# Minibinder variants against Thioredoxin-like 3-3

The target is Thioredoxin-like 3-3 from Mesangiospermae: MEEGEAKKTGLEGTGLSLPGSSHGNLRSAGSDQQLKQMLDSLKSSKSPAVINYGASWCRVCSQILPPFCRFSNEFKNLTFIYADIDECPETTQNIRYTPTFHFYRDGEKVDEMLGTGEERLHDRLWLHS

The starting binder: MKKLLKRVVIEKNGDIYILEIFQDGDMYYLYVISSKGRKSFDTDNYERMLEMLKRIIEEILNQ

Predicted starting complex, target first:
């Protein structure tokens, strides 16, 4: 049972697979445990990061995910994280909008972008890179 | 009905940057306009918008 069991990535139903050669420093969280570990790592390392909170049933979340992945190649100093709110229900209980983007700097959340928009996201990434 | 709330003009290394904050309903929009193009930022929190403005000015002045 434990051997050969595929772990959830949180990307089910999105059409995106990780790790891909077309992605930069991008990770996905398929469980609350994975997401909490990633958040703790950001706080301890103080690495600048952007977290994309989405859901597989959310059409606009699926539409912005490919640009999000391409941007990970453009903004190499940022850690990109995708998290499905249904796969991470405890850690994401305060996320009320999908997609929601959180931006971290020096171990702290410093900004939030609600909703979609490829150019909006690109400009916000520029600001926090 | 966009309403202009603030305009800042910066000159750096021969380039002119126009930074404008507008309010449209419950939202605030910041536009950064220069010869290199245009960027936009939005939030429903004016204090957050002012924080973004300050950071953008710092980025321009330190380039």
């Amino acid at each position: 049972m434990e051997e050969g069991e595929a772990k959830k990535t949180g990307l089910e139903g999105t059409g995106l697979s990780l790790p891909g050669s077309s992605h930069g420093n991008l990770r996905s969280a398929g469980s609350d445990q994975q997401l909490k570990q990633m958040l703790d790592s950001l706080k301890s390392s103080k690495s600048p990061a952007v977290i994309n909170y989405g859901a597989s049933w959310c059409r606009v979340c699926s539409q912005i995910l490919p640009p999000f992945c391409r941007f990970s190649n453009e903004f190499k100093n940022l850690t990109f994280i995708y998290a499905d709110i249904d796969e991470c229900p405890e850690t994401t209980q305060n996320i009320r909008y999908t997609p929601t983007f959180h931006f971290y700097r020096d171990g702290e959340k410093v900004d939030e972008m609600l909703g979609t928009g490829e150019e909006r996201l690109h400009d916000r990434l520029w600001l926090h890179s | 009905m966009k309403k202009l709330l603030k305009r800042v003009v910066i000159e750096k290394n021969g380039d002119i940057y126009i930074l404008e904050i507008f309010q449209d309903g419950d939202m605030y929009y910041l536009y950064v306009i220069s010869s290199k193009g245009r960027k936009s930022f939005d939030t429903d929190n004016y204090e957050r918008m002012l924080e973004m403005l300050k950071r953008i000015i710092e980025e321009i002045l330190n380039q």

All structures and binding outcomes described here are computed rather than measured.

## The binder helix

The first mutant is p.Arg48Lys/p.Ile56Ala. On the binder's helix, Arg48 hydrogen-bonds to the backbone of target Val110, and Ile56 rests against target Trp126 and Leu127. Once both mutations are made, the binder is predicted to grip far more tightly. Lys48 only grazes Val110 and Ala56 keeps just Trp126, but binder Glu59 now reaches Leu127 and binder Ile60 reaches Trp126. Alanine may let the helix settle closer, though neither mutation is tested alone. This mutant becomes the template, the design on which further mutations are made.

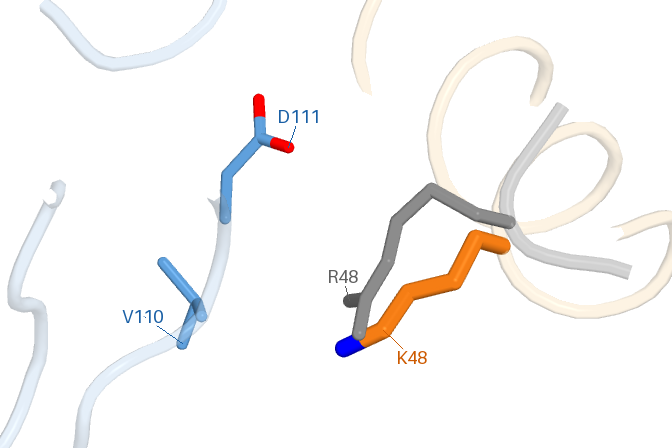
Mutation p.Arg48Lys near target Val110 and Asp111, with the old side chain gray, the new one orange and target residues blue. In every panel, a dashed line is a polar contact in that particular model; only those that persist from model to model count as bonds in the text.

Next, p.Ala56Leu enlarges the side chain that touches target Trp126. Checked in silico, it looks like a severe downgrade. No reliable binding arrangement emerges, perhaps because leucine cannot fit under a closely seated helix.

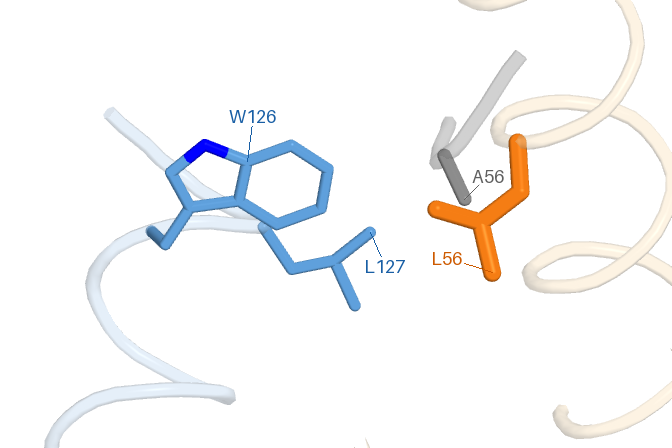
Mutation p.Ala56Leu beside target Trp126 and Leu127.

In p.Lys48Leu/p.Ala56Val, the outgoing lysine brushes target Val110 and the alanine meets target Trp126. Owing to this pair, the modelled complex weakens. Leu48 skims target Val110 and Asp111, and Val56 still meets Trp126, but the packing gained by binder Glu59 and Ile60 disappears. That fits extra bulk at 56 propping the helix away, although Leu48 may contribute.

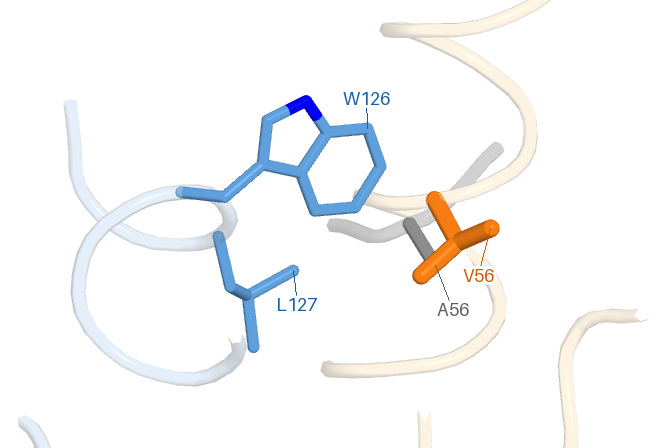
Mutation p.Ala56Val beside target Trp126 and Leu127.

The mutation p.Arg55Trp replaces a helix arginine that lies against target Leu127 and hydrogen-bonds to its backbone, while sitting near the positive target Arg105. This variant shows better predicted binding and becomes the template. Trp55 spreads across target Arg105, Val110, Asp111, Leu127 and His128. Binder Glu58 gains a salt bridge to Arg105, while binder Asp42 loses a backbone hydrogen bond with target Arg124. Broader packing and relief of charge repulsion probably both help.

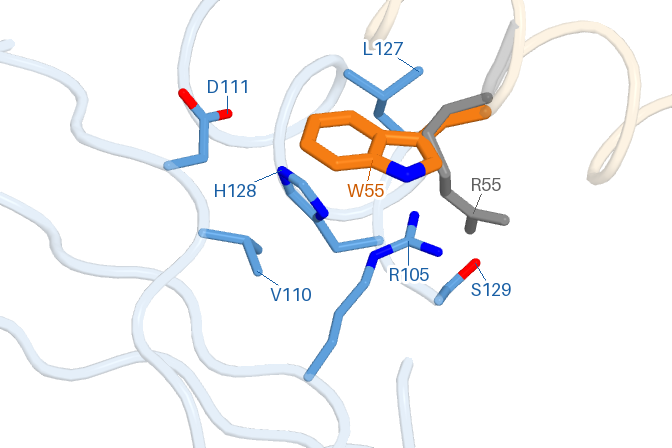
Mutation p.Arg55Trp among target Arg105, Val110, Asp111, Leu127, His128 and Ser129.

## Strand and helix around target Trp126 and Leu127

With p.Phe41Arg/p.Met52Arg, two hydrophobic residues change. Phe41, on the binder's fourth strand, contacts target Asp123, Arg124, Trp126 and Leu127, and Met52 reaches Leu127 from the binder helix. Predicted binding deteriorates sharply, leaving no credible docking. The likely trouble is burying positive charges against a hydrophobic patch, next to Arg124.

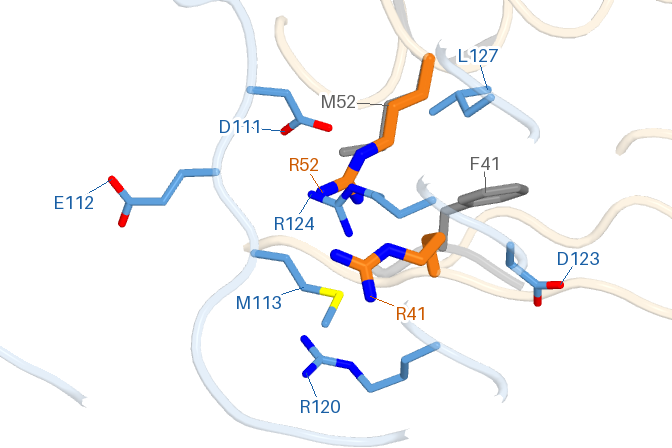
Mutant p.Phe41Arg/p.Met52Arg laid onto the template's pose, near target Asp111, Arg120, Asp123, Arg124 and Leu127.

On the same strand, p.Lys39Gly removes a side chain lying along target Asp123 and Trp126. Once it is made, the binder is expected to hold far more loosely, and its position becomes uncertain. Glycine offers no side-chain packing, and its flexibility may also unsettle the strand.

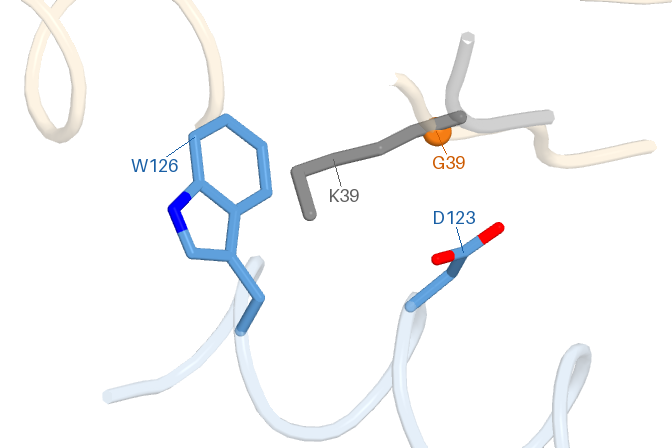
Mutant p.Lys39Gly laid onto the template's pose, beside target Asp123 and Trp126.

Back on the helix, p.Met52Ser/p.Ala56Ile changes the residues touching target Leu127 and Trp126, respectively. In silico, this looks like a major downgrade, with no dependable complex to inspect. Serine presumably leaves Leu127 less covered while isoleucine crowds Trp126. The starting binder does dock with Ile56, so that residue may not be the whole explanation.

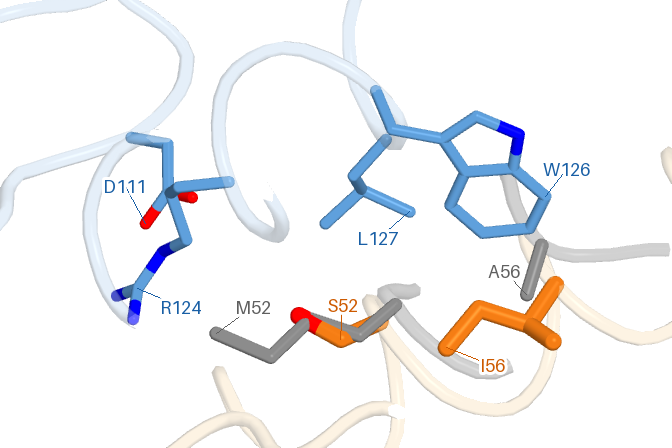
Mutant p.Met52Ser/p.Ala56Ile with target Asp111, Arg124, Trp126 and Leu127.

## Binder positions 55 and 59

The mutation p.Trp55Ala takes away the ring spanning target Arg105, Val110, Asp111, Leu127 and His128. As a result, the computed complex weakens greatly. Ala55 reaches only Leu127, and binder Glu58 loses its salt bridge to Arg105. Alanine is also uncharged, so tryptophan's advantage seems to require its broad surface.

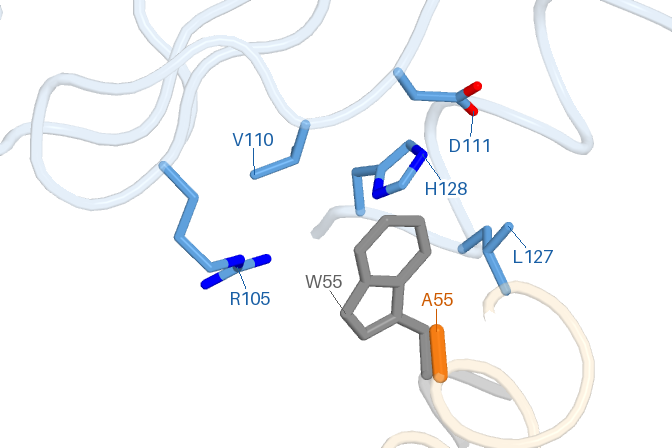
Mutation p.Trp55Ala among target Arg105, Val110, Asp111, Leu127 and His128.

In p.Trp55Thr, the same ring over that patch gives way to a small, polar, branched side chain. The variant shows much poorer predicted binding and cannot be placed with confidence. Threonine is probably too short to cover the patch, and it tends to suit helices poorly.

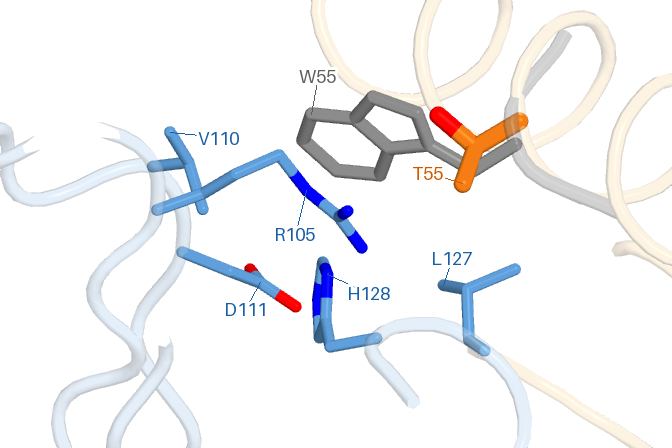
Mutation p.Trp55Thr among target Arg105, Val110, Asp111, Leu127 and His128.

A turn along, p.Glu59Lys reverses the charge of a residue that contacts target Trp126, Leu127 and Ser129, hydrogen-bonding to the serine. Predicted binding improves, and this becomes the template. Lys59 keeps Trp126 and the serine bond, and adds a bond to Ser129's backbone. Target Arg124 regains its backbone hydrogen bond and salt bridge with binder Asp42, and its packing with binder Met52. Meanwhile, binder Trp55 and Glu58 let go of target Asp111 and Arg105, respectively. Ser129 ends the modelled chain, so lysine may suit a terminal carboxylate better than glutamate does.

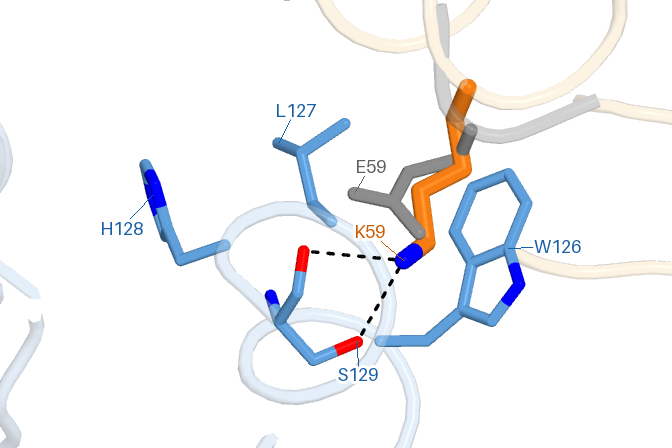
Mutation p.Glu59Lys beside target Trp126, Leu127, His128 and Ser129.

## Around target Arg124

Next comes p.Phe41Leu/p.Met52Tyr. The phenylalanine covers target Asp123, Arg124, Trp126 and Leu127, and the methionine shares Arg124 and Leu127. With both replaced, the binder is predicted to grip about as tightly as the template, which is kept. Leu41 loses Trp126, whereas Tyr52 retains methionine's contacts and hydrogen-bonds to target Asp111 and Arg124. Binder Lys59 also picks up Leu127. The gains and the loss may cancel.

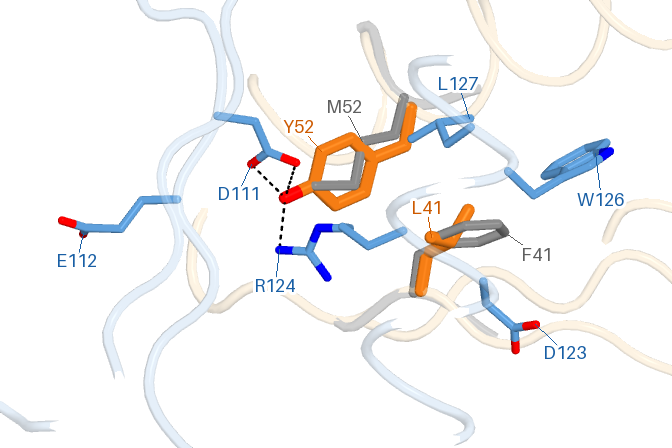
Mutant p.Phe41Leu/p.Met52Tyr with target Asp111, Asp123, Arg124, Trp126 and Leu127.

In p.Asp42Arg/p.Ala56Lys, the outgoing strand aspartate forms salt bridges with target Arg120 and Arg124, while the alanine lightly touches target Trp126 and Leu127. Checked computationally, the pair looks like a steep downgrade, and no trustworthy arrangement is found. Repulsion from the target arginines, crowding at 56, or both could be responsible.

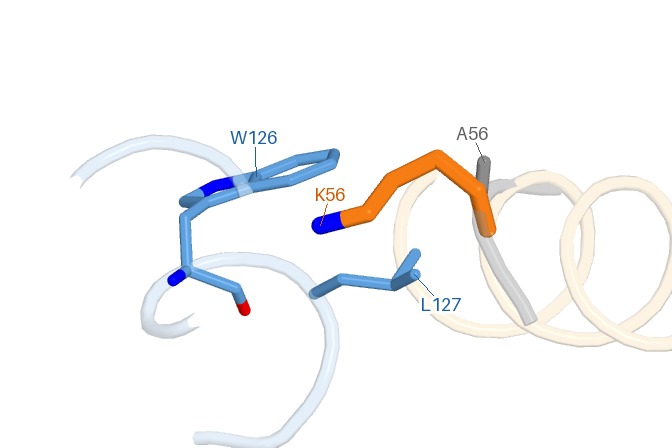
Mutation p.Ala56Lys laid onto the template's pose, beside target Trp126 and Leu127.

The mutation p.Met52Glu puts an acid where methionine leans on target Arg124 and Leu127. Owing to it, the modelled complex weakens markedly. Glu52 forms a salt bridge with Arg124 but sits near the negative target Asp111, and binder Asp42 loses its bridges to Arg120 and Arg124. The new pairing apparently costs both hydrophobic packing and existing charge partnerships.

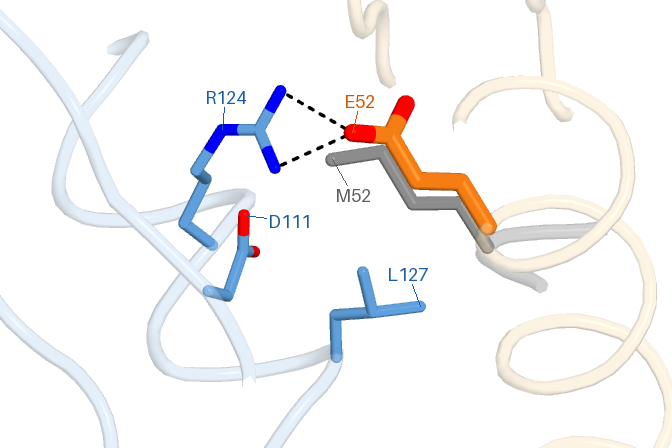
Mutation p.Met52Glu with target Asp111, Arg124 and Leu127.

With p.Asp42Glu, the acid pairing with target Arg120 and Arg124 grows by one carbon. The variant shows essentially unchanged predicted binding and is not carried forward. Glu42 preserves the salt bridges and backbone hydrogen bond, though binder Met52 slips off Arg124. Charge seems to matter more here than exact length.

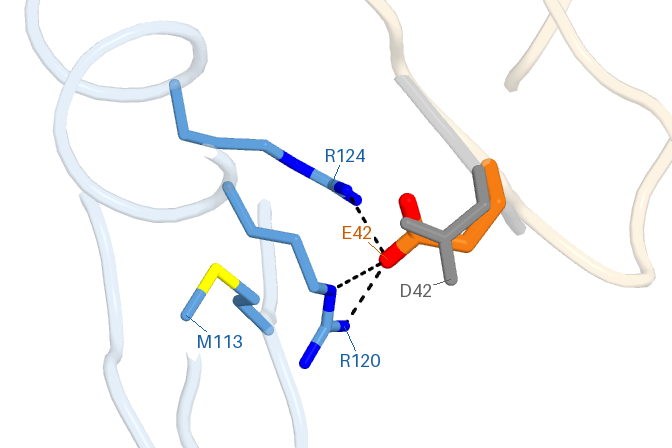
Mutation p.Asp42Glu with target Met113, Arg120 and Arg124.

Then p.Met52Trp swaps the flexible chain on target Arg124 and Leu127 for a large ring. Computed binding deteriorates. Trp52 adds target Asp111, and binder Lys59 gains contacts with target Leu127 and the Trp126 backbone. However, binder Trp55 loses Leu127, and binder Lys48 loses the hydrogen bond it makes in this template to target Val110's backbone. The ring probably displaces its neighbours.

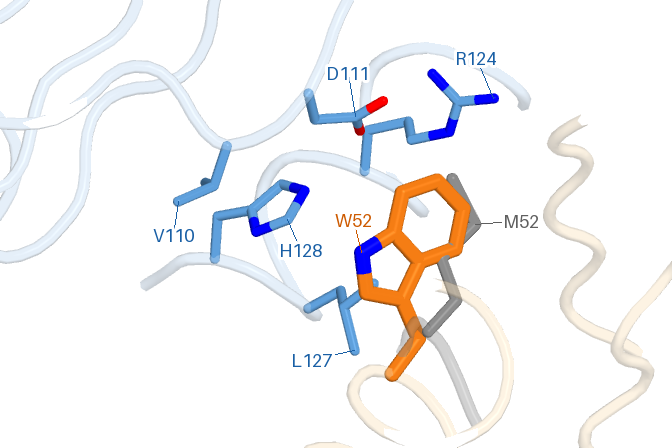
Mutation p.Met52Trp among target Val110, Asp111, Arg124, Leu127 and His128.

## The flanks near target Asp123 and Val110

The mutant p.Lys39Arg/p.Lys48Arg exchanges the lysine lying along target Asp123 and Trp126 and the one bonded to target Val110's backbone. Once these mutations are made, the predicted grip is about the same, and the template stays. The old contacts persist, Arg39 forms a salt bridge with Asp123, Arg48 forms one with target Asp111, and binder Lys59 bonds to Trp126's backbone. Such bridges may barely repay the cost of shedding water.

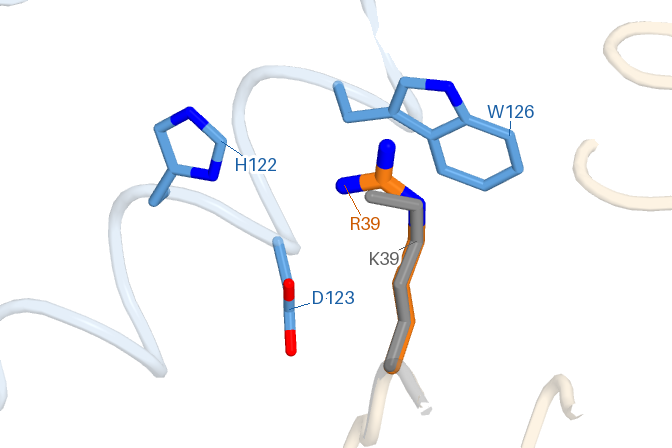
Mutation p.Lys39Arg beside target His122, Asp123 and Trp126.

Made now in the Lys59 template, p.Trp55Ala removes the ring covering target Arg105, Val110, Leu127 and His128. In silico, it looks like a downgrade. Ala55 again retains only Leu127, so lost packing is the likely cause. The penalty is milder than before, possibly because Lys59 helps secure the helix.

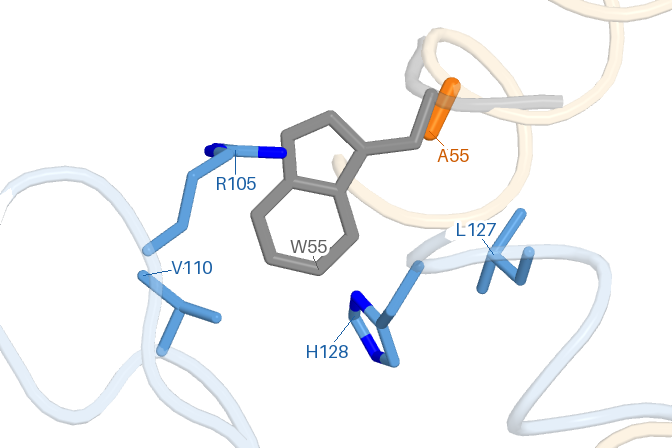
Mutation p.Trp55Ala with target Arg105, Val110, Leu127 and His128.

## The whole interface

The best design, p.Arg48Lys/p.Arg55Trp/p.Ile56Ala/p.Glu59Lys, has a confidently modelled interface and is predicted to bind far better than the start: MKKLLKRVVIEKNGDIYILEIFQDGDMYYLYVISSKGRKSFDTDNYEKMLEMLKWAIEKILNQ

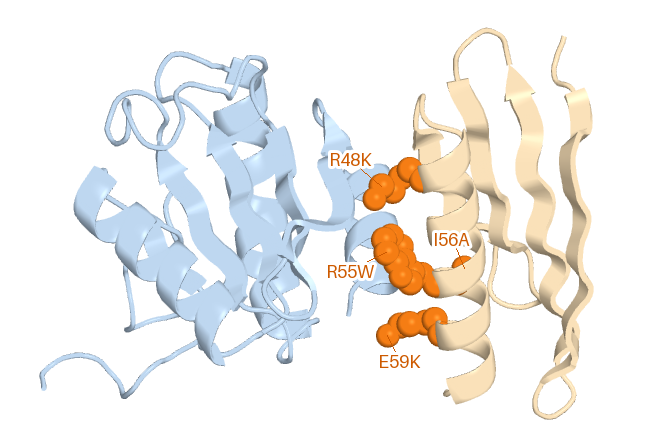
The final complex, with the target pale blue, the binder pale orange and side chains that differ from the start as orange spheres.

The predictions favor a binder whose strand and helix close around target Trp126 and Leu127. On the strand, where Ser40 makes a backbone hydrogen bond with target Asp123, they favor lysine or arginine at 39, a hydrophobic residue at 41, and either acid at 42 facing target Arg120 and Arg124. On the helix, they favor lysine or arginine at 48, methionine at 52 (or tyrosine together with Leu41), broad tryptophan at 55, small alanine at 56 and lysine at 59, with Ile60 resting on target Trp126.

They disfavor glycine at 39, glutamate or tryptophan at 52, small residues at 55 and bulk at 56. Arginine at 41, 42 or 52 also looks risky, though that evidence comes only from paired mutations.